User: The target is the toxin RelE: MSDAPTDSPAPYRVEVASPARRDLQRLPSRIVHAVIEFISGPLAGNPHRLSKPLRNDLAGLHSARRGDYRVLLRIDDPNHTIVVVRIDHRAHAYRT
The starting nanobody, numbered sequentially along its chain, is: QVQLQESGGGLVQAGGSLRLSCTVSGRISDNSSMGWFRQAAGKGREFVAAMAWGIDYTYHTDSVKGRFTISKDSAKNTMYLQMNSLKPEDTAVYYCAHNDNLIRLLSQSSYKNWGQGTQVTVSS

In silico complex, binder last:
């Protein structure tokens, strides 16, 4: 309580796993810019509000949508970190 | 852990060009980013350009977009800033910096390793 000088929580640290880094390399530059802004800003600020937990084969992951793309992430609350594991175009995320 | 050294600064007339180099000792992770910043006399340090190291993504601030181009040569462990159509307002000490967080490439406070700077002076 006395260790928190503000009411706003600090944004989560962001790690990008190798598959997500490869996903970013394949996206058009304007999409990469939008994804970077979303992940580093709103999503890192409140990953639990801006993502939904996934089920079944993807249990333990969360999905956050922005426009035509989707960010798959793991939220590691003890370490105050999100790990981005995939970034997919929405139309193809579950078919390939 | 990485150490950075800028070179290529100097005196140039308005309209001229310079290419800055930032040579990096140590390992640059594909999950990191590099940036160029500048500080004019009496002003705070400001962002100029940045690149993600492990993907093909670069960003330039509006005041330099179209005139400055960030690039790299991974084999030489070197980042560049090609500066064209220079203006007196571009006069500053230019710094390269390293950030071990690819996604935070646009955040000055995330850059933890800095070079000593190289002076660029653009005369009218």
């Amino acid at each position: 309580m006395s260790d928190a000088p503000t009411d706003s929580p600090a944004p989560y640290r962001v790690e990008v796993a190798s598959p997500a880094r490869r996903d970013l390399q394949r996206l058009p530059s304007r999409i990469v810019h939008a994804v970077i802004e979303f992940i580093s800003g709103p999503l890192a600020g409140n990953p639990h509000r801006l993502s939904k937990p996934l089920r079944n084969d993807l249990a333990g992951l969360h999905s956050a949508r922005r426009g035509d793309y989707r960010v798959l992430l793991r939220i590691d609350d003890p370490n105050h970190t999100i790990v981005v594991v995939r970034i997919d175009h929405r139309a193809h995320a579950y078919r390939t | 852990q990485v150490q950075l050294q800028e070179s290529g600064g100097g005196l140039v007339q308005a309209g001229g060009s310079l290419r800055l180099s930032c040579t990096v000792s140590g390992r640059i992770s594909d999950n990191s980013s590099m940036g160029w910043f500048r500080q004019a006399a009496g002003k705070g340090r400001e962002f100029v350009a940045a690149m993600a190291w492990g993907i093909d993504y670069t960003y330039h601030t509006d005041s330099v977009k179209g005139r400055f181009t960030i690039s790299k040569d991974s084999a030489k462990n070197t980042m560049y800033l090609q500066m064209n159509s220079l203006k007196p307002e571009d006069t500053a000490v230019y710094y390269c910096a390293h950030n071990d967080n690819l996604i935070r490439l646009l955040s000055q406070s995330s850059y933890k390793n800095w070079g000593q700077g190289t002076q660029v002076t653009v005369s009218s």
Every structure and outcome here is a prediction, untested by experiment.

Tell me whether N31W, I55Q and L105M together affect how the nanobody binds.

Expert: They seem to: predicted binding weakens greatly. In the starting design, N31 in CDR1 grazes target V16 and R21, I55 in CDR2 rests against target R21 and L24, and L105 in CDR3 meets target I36. The candidate has no reliable placement. Polar glutamine may suit the I55 site poorly, but no edit can be singled out.

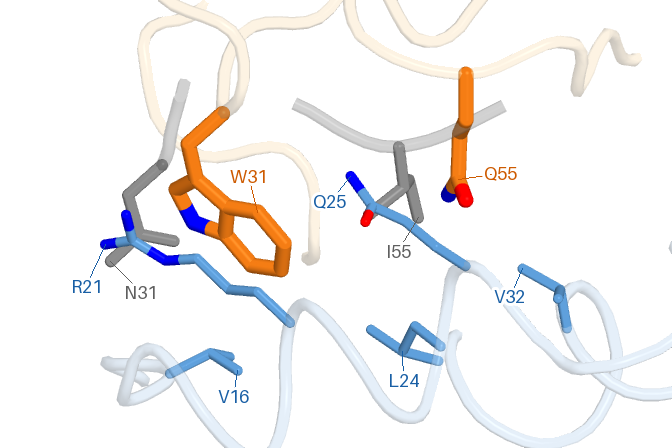
I55Q and N31W near target V16, R21 and L24, with old side chains gray, new ones orange and target residues blue. Throughout, dashed lines are the polar contacts of just the one model drawn; the text goes by what most predictions agree on, which may be fewer bonds.

User: Are D56N, L102F and S107K likely to harm binding?

Expert: No, they are likely beneficial, and this candidate becomes the parent sequence. In CDR3, L102 only brushes target R21 and L24, whereas F102 settles against V16 and L24, plausibly filling that hydrophobic patch better. N56 drops a backbone hydrogen bond to target Q25, the binder's R104 loses one to the backbone of target S40, and position 107 makes no lasting contact either way. The credit belongs to the set.

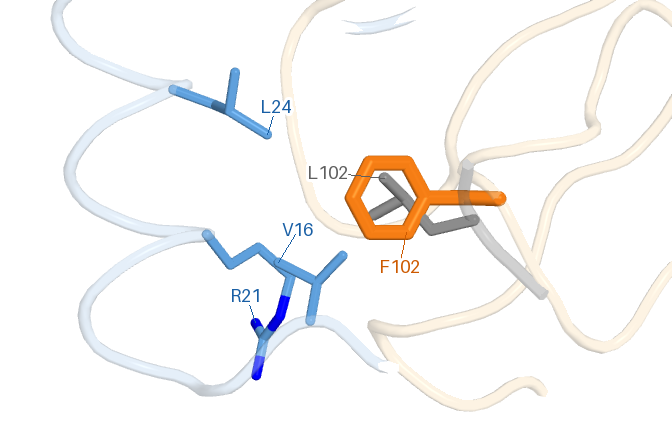
L102F beside target V16, R21 and L24.

User: Are D30F, Y59R and F102V likely to strengthen binding?

Expert: No, they probably weaken it sharply. They remove D30's salt bridge to target R21, Y59's contact with target H33 and the F102 ring lying on target V16 and L24. No convincing complex emerges, so these losses cannot be weighed separately.

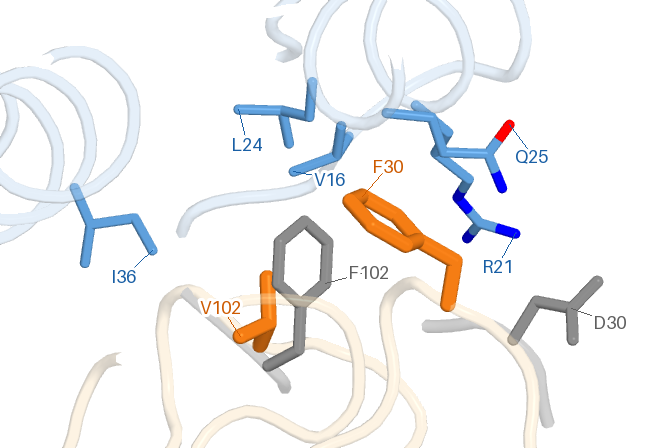
F102V and D30F near target V16, R21 and L24.

User: Would a candidate with I55E, N56L and N101H outcompete the parent sequence?

Expert: No, plausibly it would lose badly. I55 nestles among target R21, L24 and Q25, N101 hydrogen-bonds to the backbone of target V14, and N56 has no stable contact. The candidate's position is uncertain, but a charge beside L24 or a ring replacing the N101 amide could be costly.

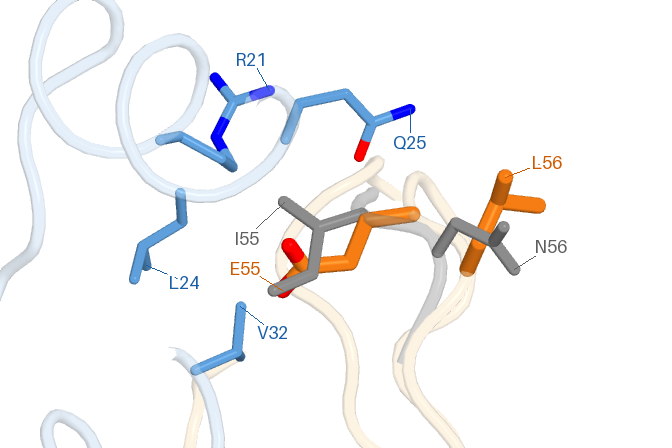
I55E and N56L overlaid on the parent sequence's pose, near target R21, L24 and Q25.

User: Tell me whether Y57G affects binding.

Expert: It seems to: predicted binding falls steeply. Y57 in CDR2 covers target V32, H33 and I36 along a helix and hydrogen-bonds to H33. With glycine, the nanobody finds no dependable pose. Since this edit comes alone, it suggests that the tyrosine is an anchor, though glycine may also loosen the loop.

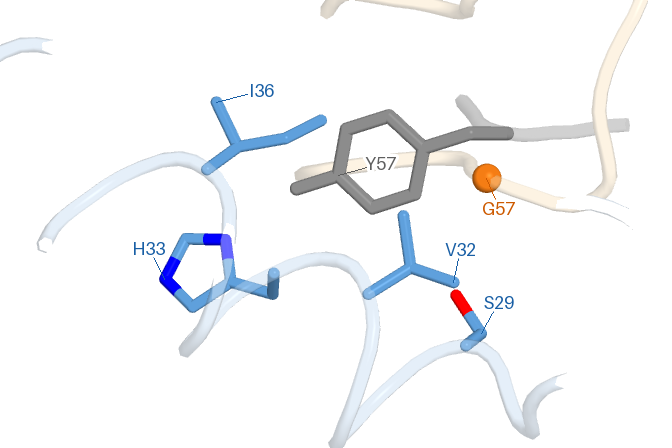
Y57G beside target V32, H33 and I36.

User: Is L105Y likely to be harmful to binding?

Expert: No, it is likely neutral, and the parent sequence stays. Tyrosine leans on target I36 just as leucine does, so there appears to be room for a ring. The binder's D30 also loses its salt bridge to target R21, which suggests that this pairing is dispensable.

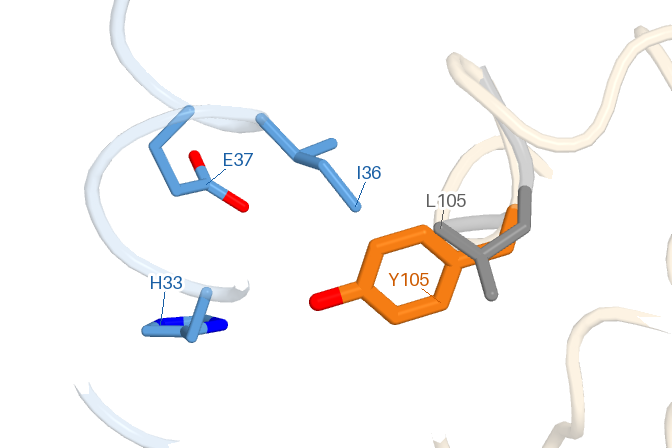
L105Y near target H33, I36 and E37.

User: Are G54N, Y57F and I103T likely to strengthen binding?

Expert: No, they probably weaken it. I103 in CDR3 sits among target V14, I36, I39 and S40, while the smaller, polar threonine keeps only V14. F57 retains the ring contacts but lacks the hydroxyl to bond with target H33. Position 54 goes from skimming target R21 and Q25 to a backbone hydrogen bond with Q25, apparently too little compensation.

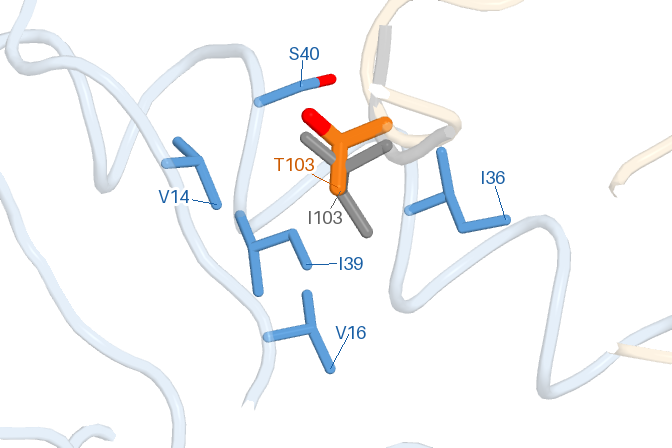
I103T among target V14, I36, I39 and S40.

User: Would the I103V candidate outcompete the parent sequence?

Expert: Plausibly not; they look evenly matched, so I103 stays. Valine gives up target I36 but holds V14, I39 and S40. It is about the size of threonine, which hints that hydrophobic character matters more here than full length.

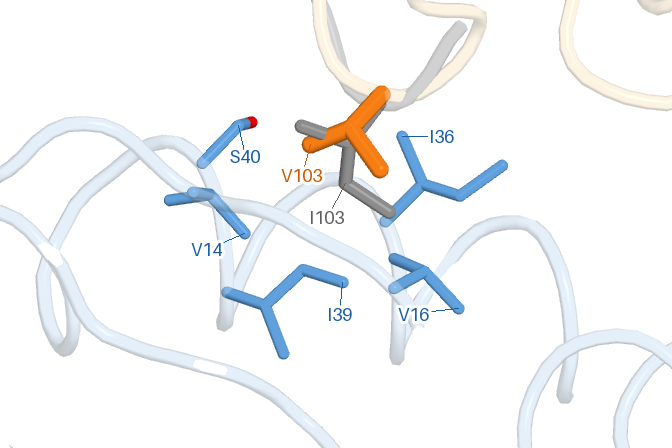
I103V among target V14, I36, I39 and S40.

User: Tell me whether N56D, F102L and L105I affect binding.

Expert: They seem to: predicted binding is much weaker. L102 touches target R21 but leaves V16 and L24, and the binder's D30 loses its salt bridge to R21. Position 56 remains unengaged, and I105 meets target I36 as leucine does. Losing the ring at 102 is a plausible cause, though it is not isolated.

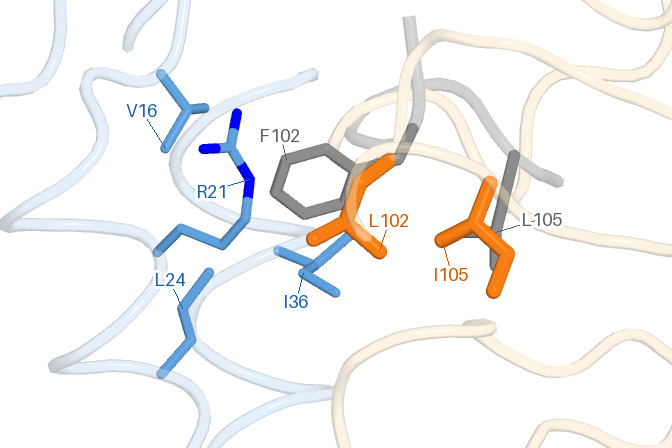
F102L and L105I near target V16, R21, L24 and I36.

User: Is L106V likely to be harmful to binding?

Expert: Yes, likely harmful. L106 in CDR3 has only a glancing contact with target H33, and valine has no persistent one. So small a change hardly explains the result; leucine may help shape the loop.

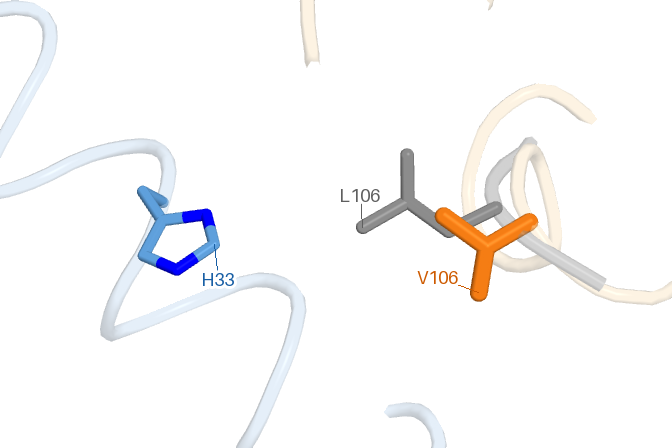
L106V near target H33.

User: Are Y57L, F102N and R104Y likely to strengthen binding?

Expert: No, they probably weaken it severely. The candidate gives up both the ring over target V32, H33 and I36 and the ring against target V16 and L24, while R104 has only a faint contact with target S40 to lose. Without a trustworthy pose, the new side chains cannot be judged individually.

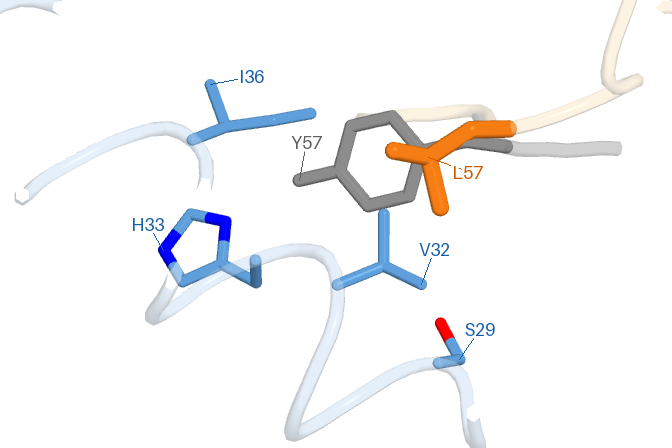
Y57L overlaid on the parent sequence's pose, beside target V32, H33 and I36.

User: Would a candidate with R104Y alone outcompete the parent sequence?

Expert: Yes, plausibly by a wide margin, and it becomes the new parent sequence. Where arginine just grazes target S40, tyrosine lies against V14 and S40 and hydrogen-bonds to the V14 backbone. A target strand can offer both hydrophobic surface and backbone partners, and tyrosine appears to use both. The previous candidate's drop therefore probably involves Y57L, F102N or the two together.

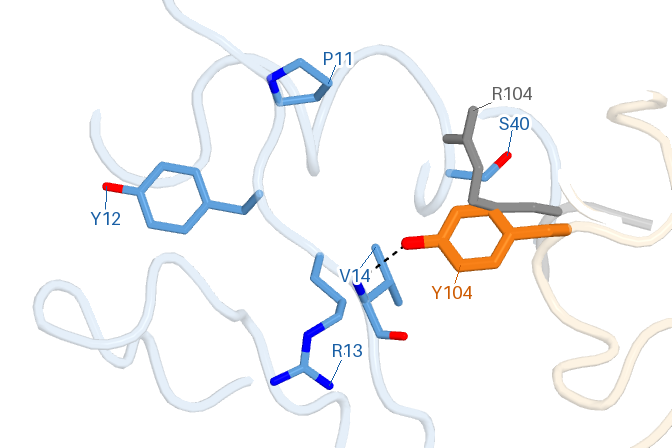
R104Y near target Y12, V14 and S40.

User: Tell me whether Y57F, F102H and L106Y affect binding.

Expert: They seem to: predicted binding drops drastically. In the parent sequence, Y57 hydrogen-bonds to target H33, F102 spans target V16, R21 and L24, and L106 touches target E37. The candidate has no credible docking position. The missing hydroxyl, the more polar ring at 102 and the added bulk at 106 could each contribute.

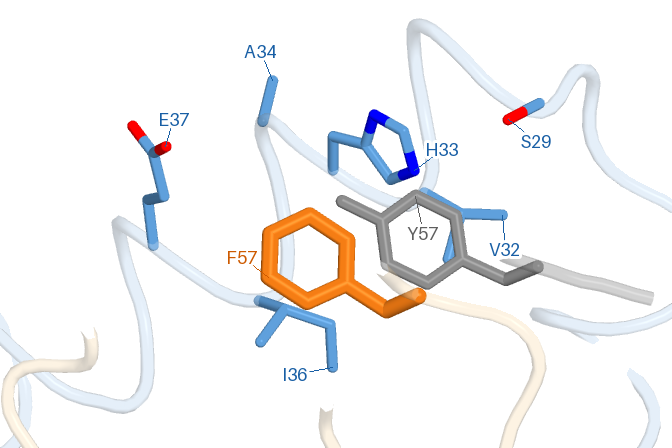
Y57F beside target V32, H33 and I36.

User: Are Y57F, Y59Q and F102L likely to harm binding?

Expert: Yes, likely harmful. F57 keeps target V32, H33 and I36 and adds S29, but the hydrogen bond to H33 is gone. Q59 still touches H33, as Y59 does. L102 holds only target R21, again leaving V16 and L24, and the binder's I55 slips off R21. Either the 57 or the 102 edit could account for the decline.

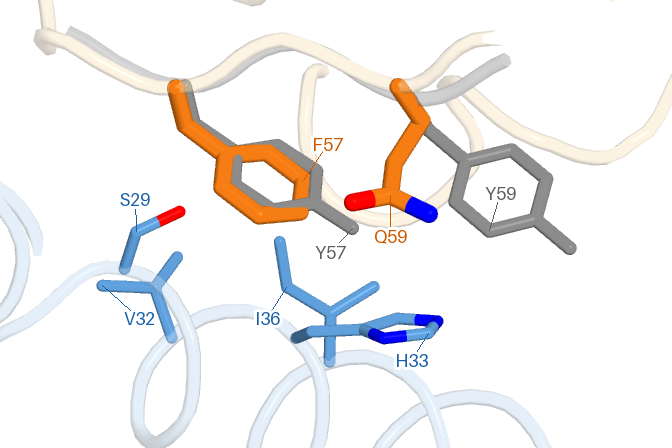
Y57F and Y59Q near target S29, V32, H33 and I36.

User: Are N99I, D100E and L105I likely to strengthen binding?

Expert: Yes, likely, and all three enter the parent sequence. The contacts do not explain why. CDR3 positions 99 and 100 stay clear of the target before and after, I105 takes over leucine's contact with target I36, and the binder's Y104 loses touch with target S40. An effect on loop shape is possible.

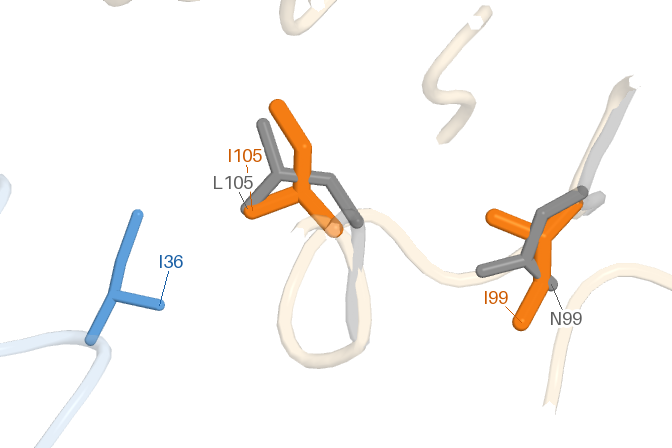
L105I and N99I, shown with target I36.

User: Would a candidate with G54N, Y104W and K107Q outcompete the parent sequence?

Expert: No, plausibly it would lose. W104 covers target V14 and S40 but lacks tyrosine's hydrogen bond to the V14 backbone, which may be the main cost. Q107 has a lighter contact with S40 than K107, and position 54 keeps its backbone hydrogen bond to target Q25. Elsewhere, the binder's I103 trades target I36 for S40, and its N31 gains a hydrogen bond to target R21.

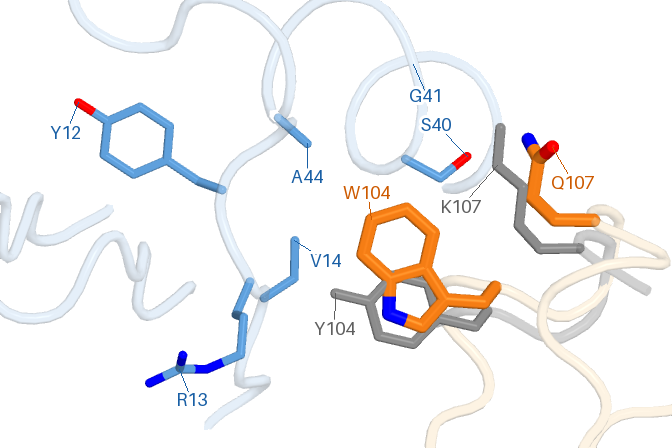
Y104W and K107Q near target Y12, V14 and S40.

User: Tell me whether F102M affects binding.

Expert: It seems to: predicted binding weakens. Methionine keeps target R21 and L24 but misses V16, and the binder's I55 loses L24. This single edit supports the idea that a broad, rigid ring fills the patch better than a flexible hydrophobic chain.

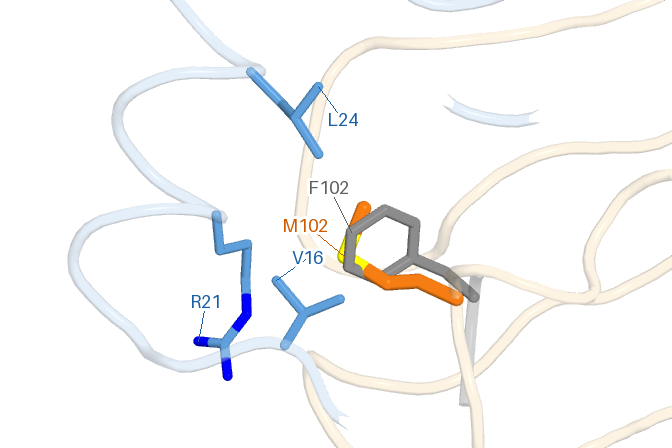
F102M beside target V16, R21 and L24.

User: Are I55L, L106R and S109E likely to harm binding?

Expert: Yes, likely very harmful. R106 swaps leucine's contacts with target I36 and E37 for a salt bridge to E37. L55 keeps target L24 and Q25 but loses R21, and position 109 remains unengaged. Although the binder's N56 gains a backbone hydrogen bond to target S29, Y57 loses its bond to target H33, N101 its bond to target V14, and Y104 its side-chain contact with V14. The new polar links apparently cannot offset that wider disruption.

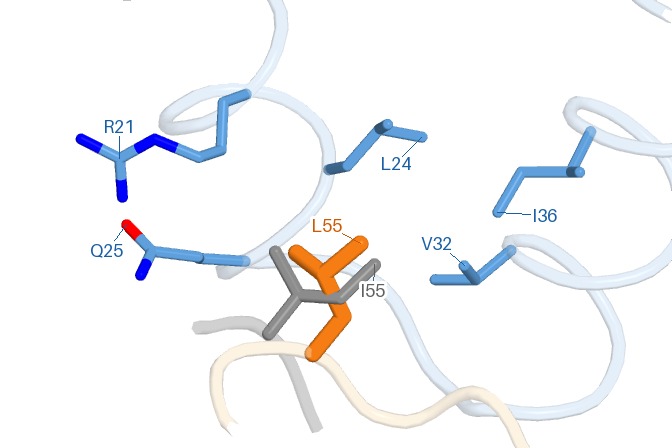
I55L near target R21, L24 and Q25.

User: Which design comes out best overall?

Expert: The one carrying D56N, N99I, D100E, L102F, R104Y, L105I and S107K, which has a confidently modelled interface and is predicted to bind far better than the start: QVQLQESGGGLVQAGGSLRLSCTVSGRISDNSSMGWFRQAAGKGREFVAAMAWGINYTYHTDSVKGRFTISKDSAKNTMYLQMNSLKPEDTAVYYCAHIENFIYILKQSSYKNWGQGTQVTVSS

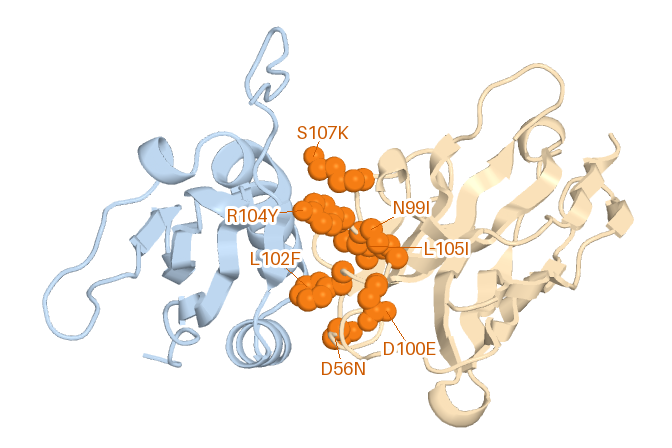
The final complex, with the target pale blue, the nanobody pale orange and side chains that differ from the start as orange spheres.

User: What does this target want from a binder?

Expert: The predictions favor hydrophobic coverage of its helices and neighboring strand, secured by hydrogen bonds. Three binder rings have the clearest support: Y57 over target V32, H33 and I36, bonding to H33; F102 across target V16, R21 and L24; and Y104 against target V14, bonding to its backbone.

Around them, the predictions favor isoleucine or valine at binder position 103, facing target V14 and I39, and leucine at 106. Position 105, on target I36, accepts several large hydrophobic side chains. I55, against target R21 and L24, and N101, bonded to the V14 backbone, look worth keeping, though neither is edited alone.

The predictions argue against stripping the ring from 57 or 102 and against shortening 106 to valine. Less directly, they discourage losing either tyrosine's hydrogen bond or putting polar side chains at 55 or 103. Salt bridges appear to be a poor substitute for that close fit.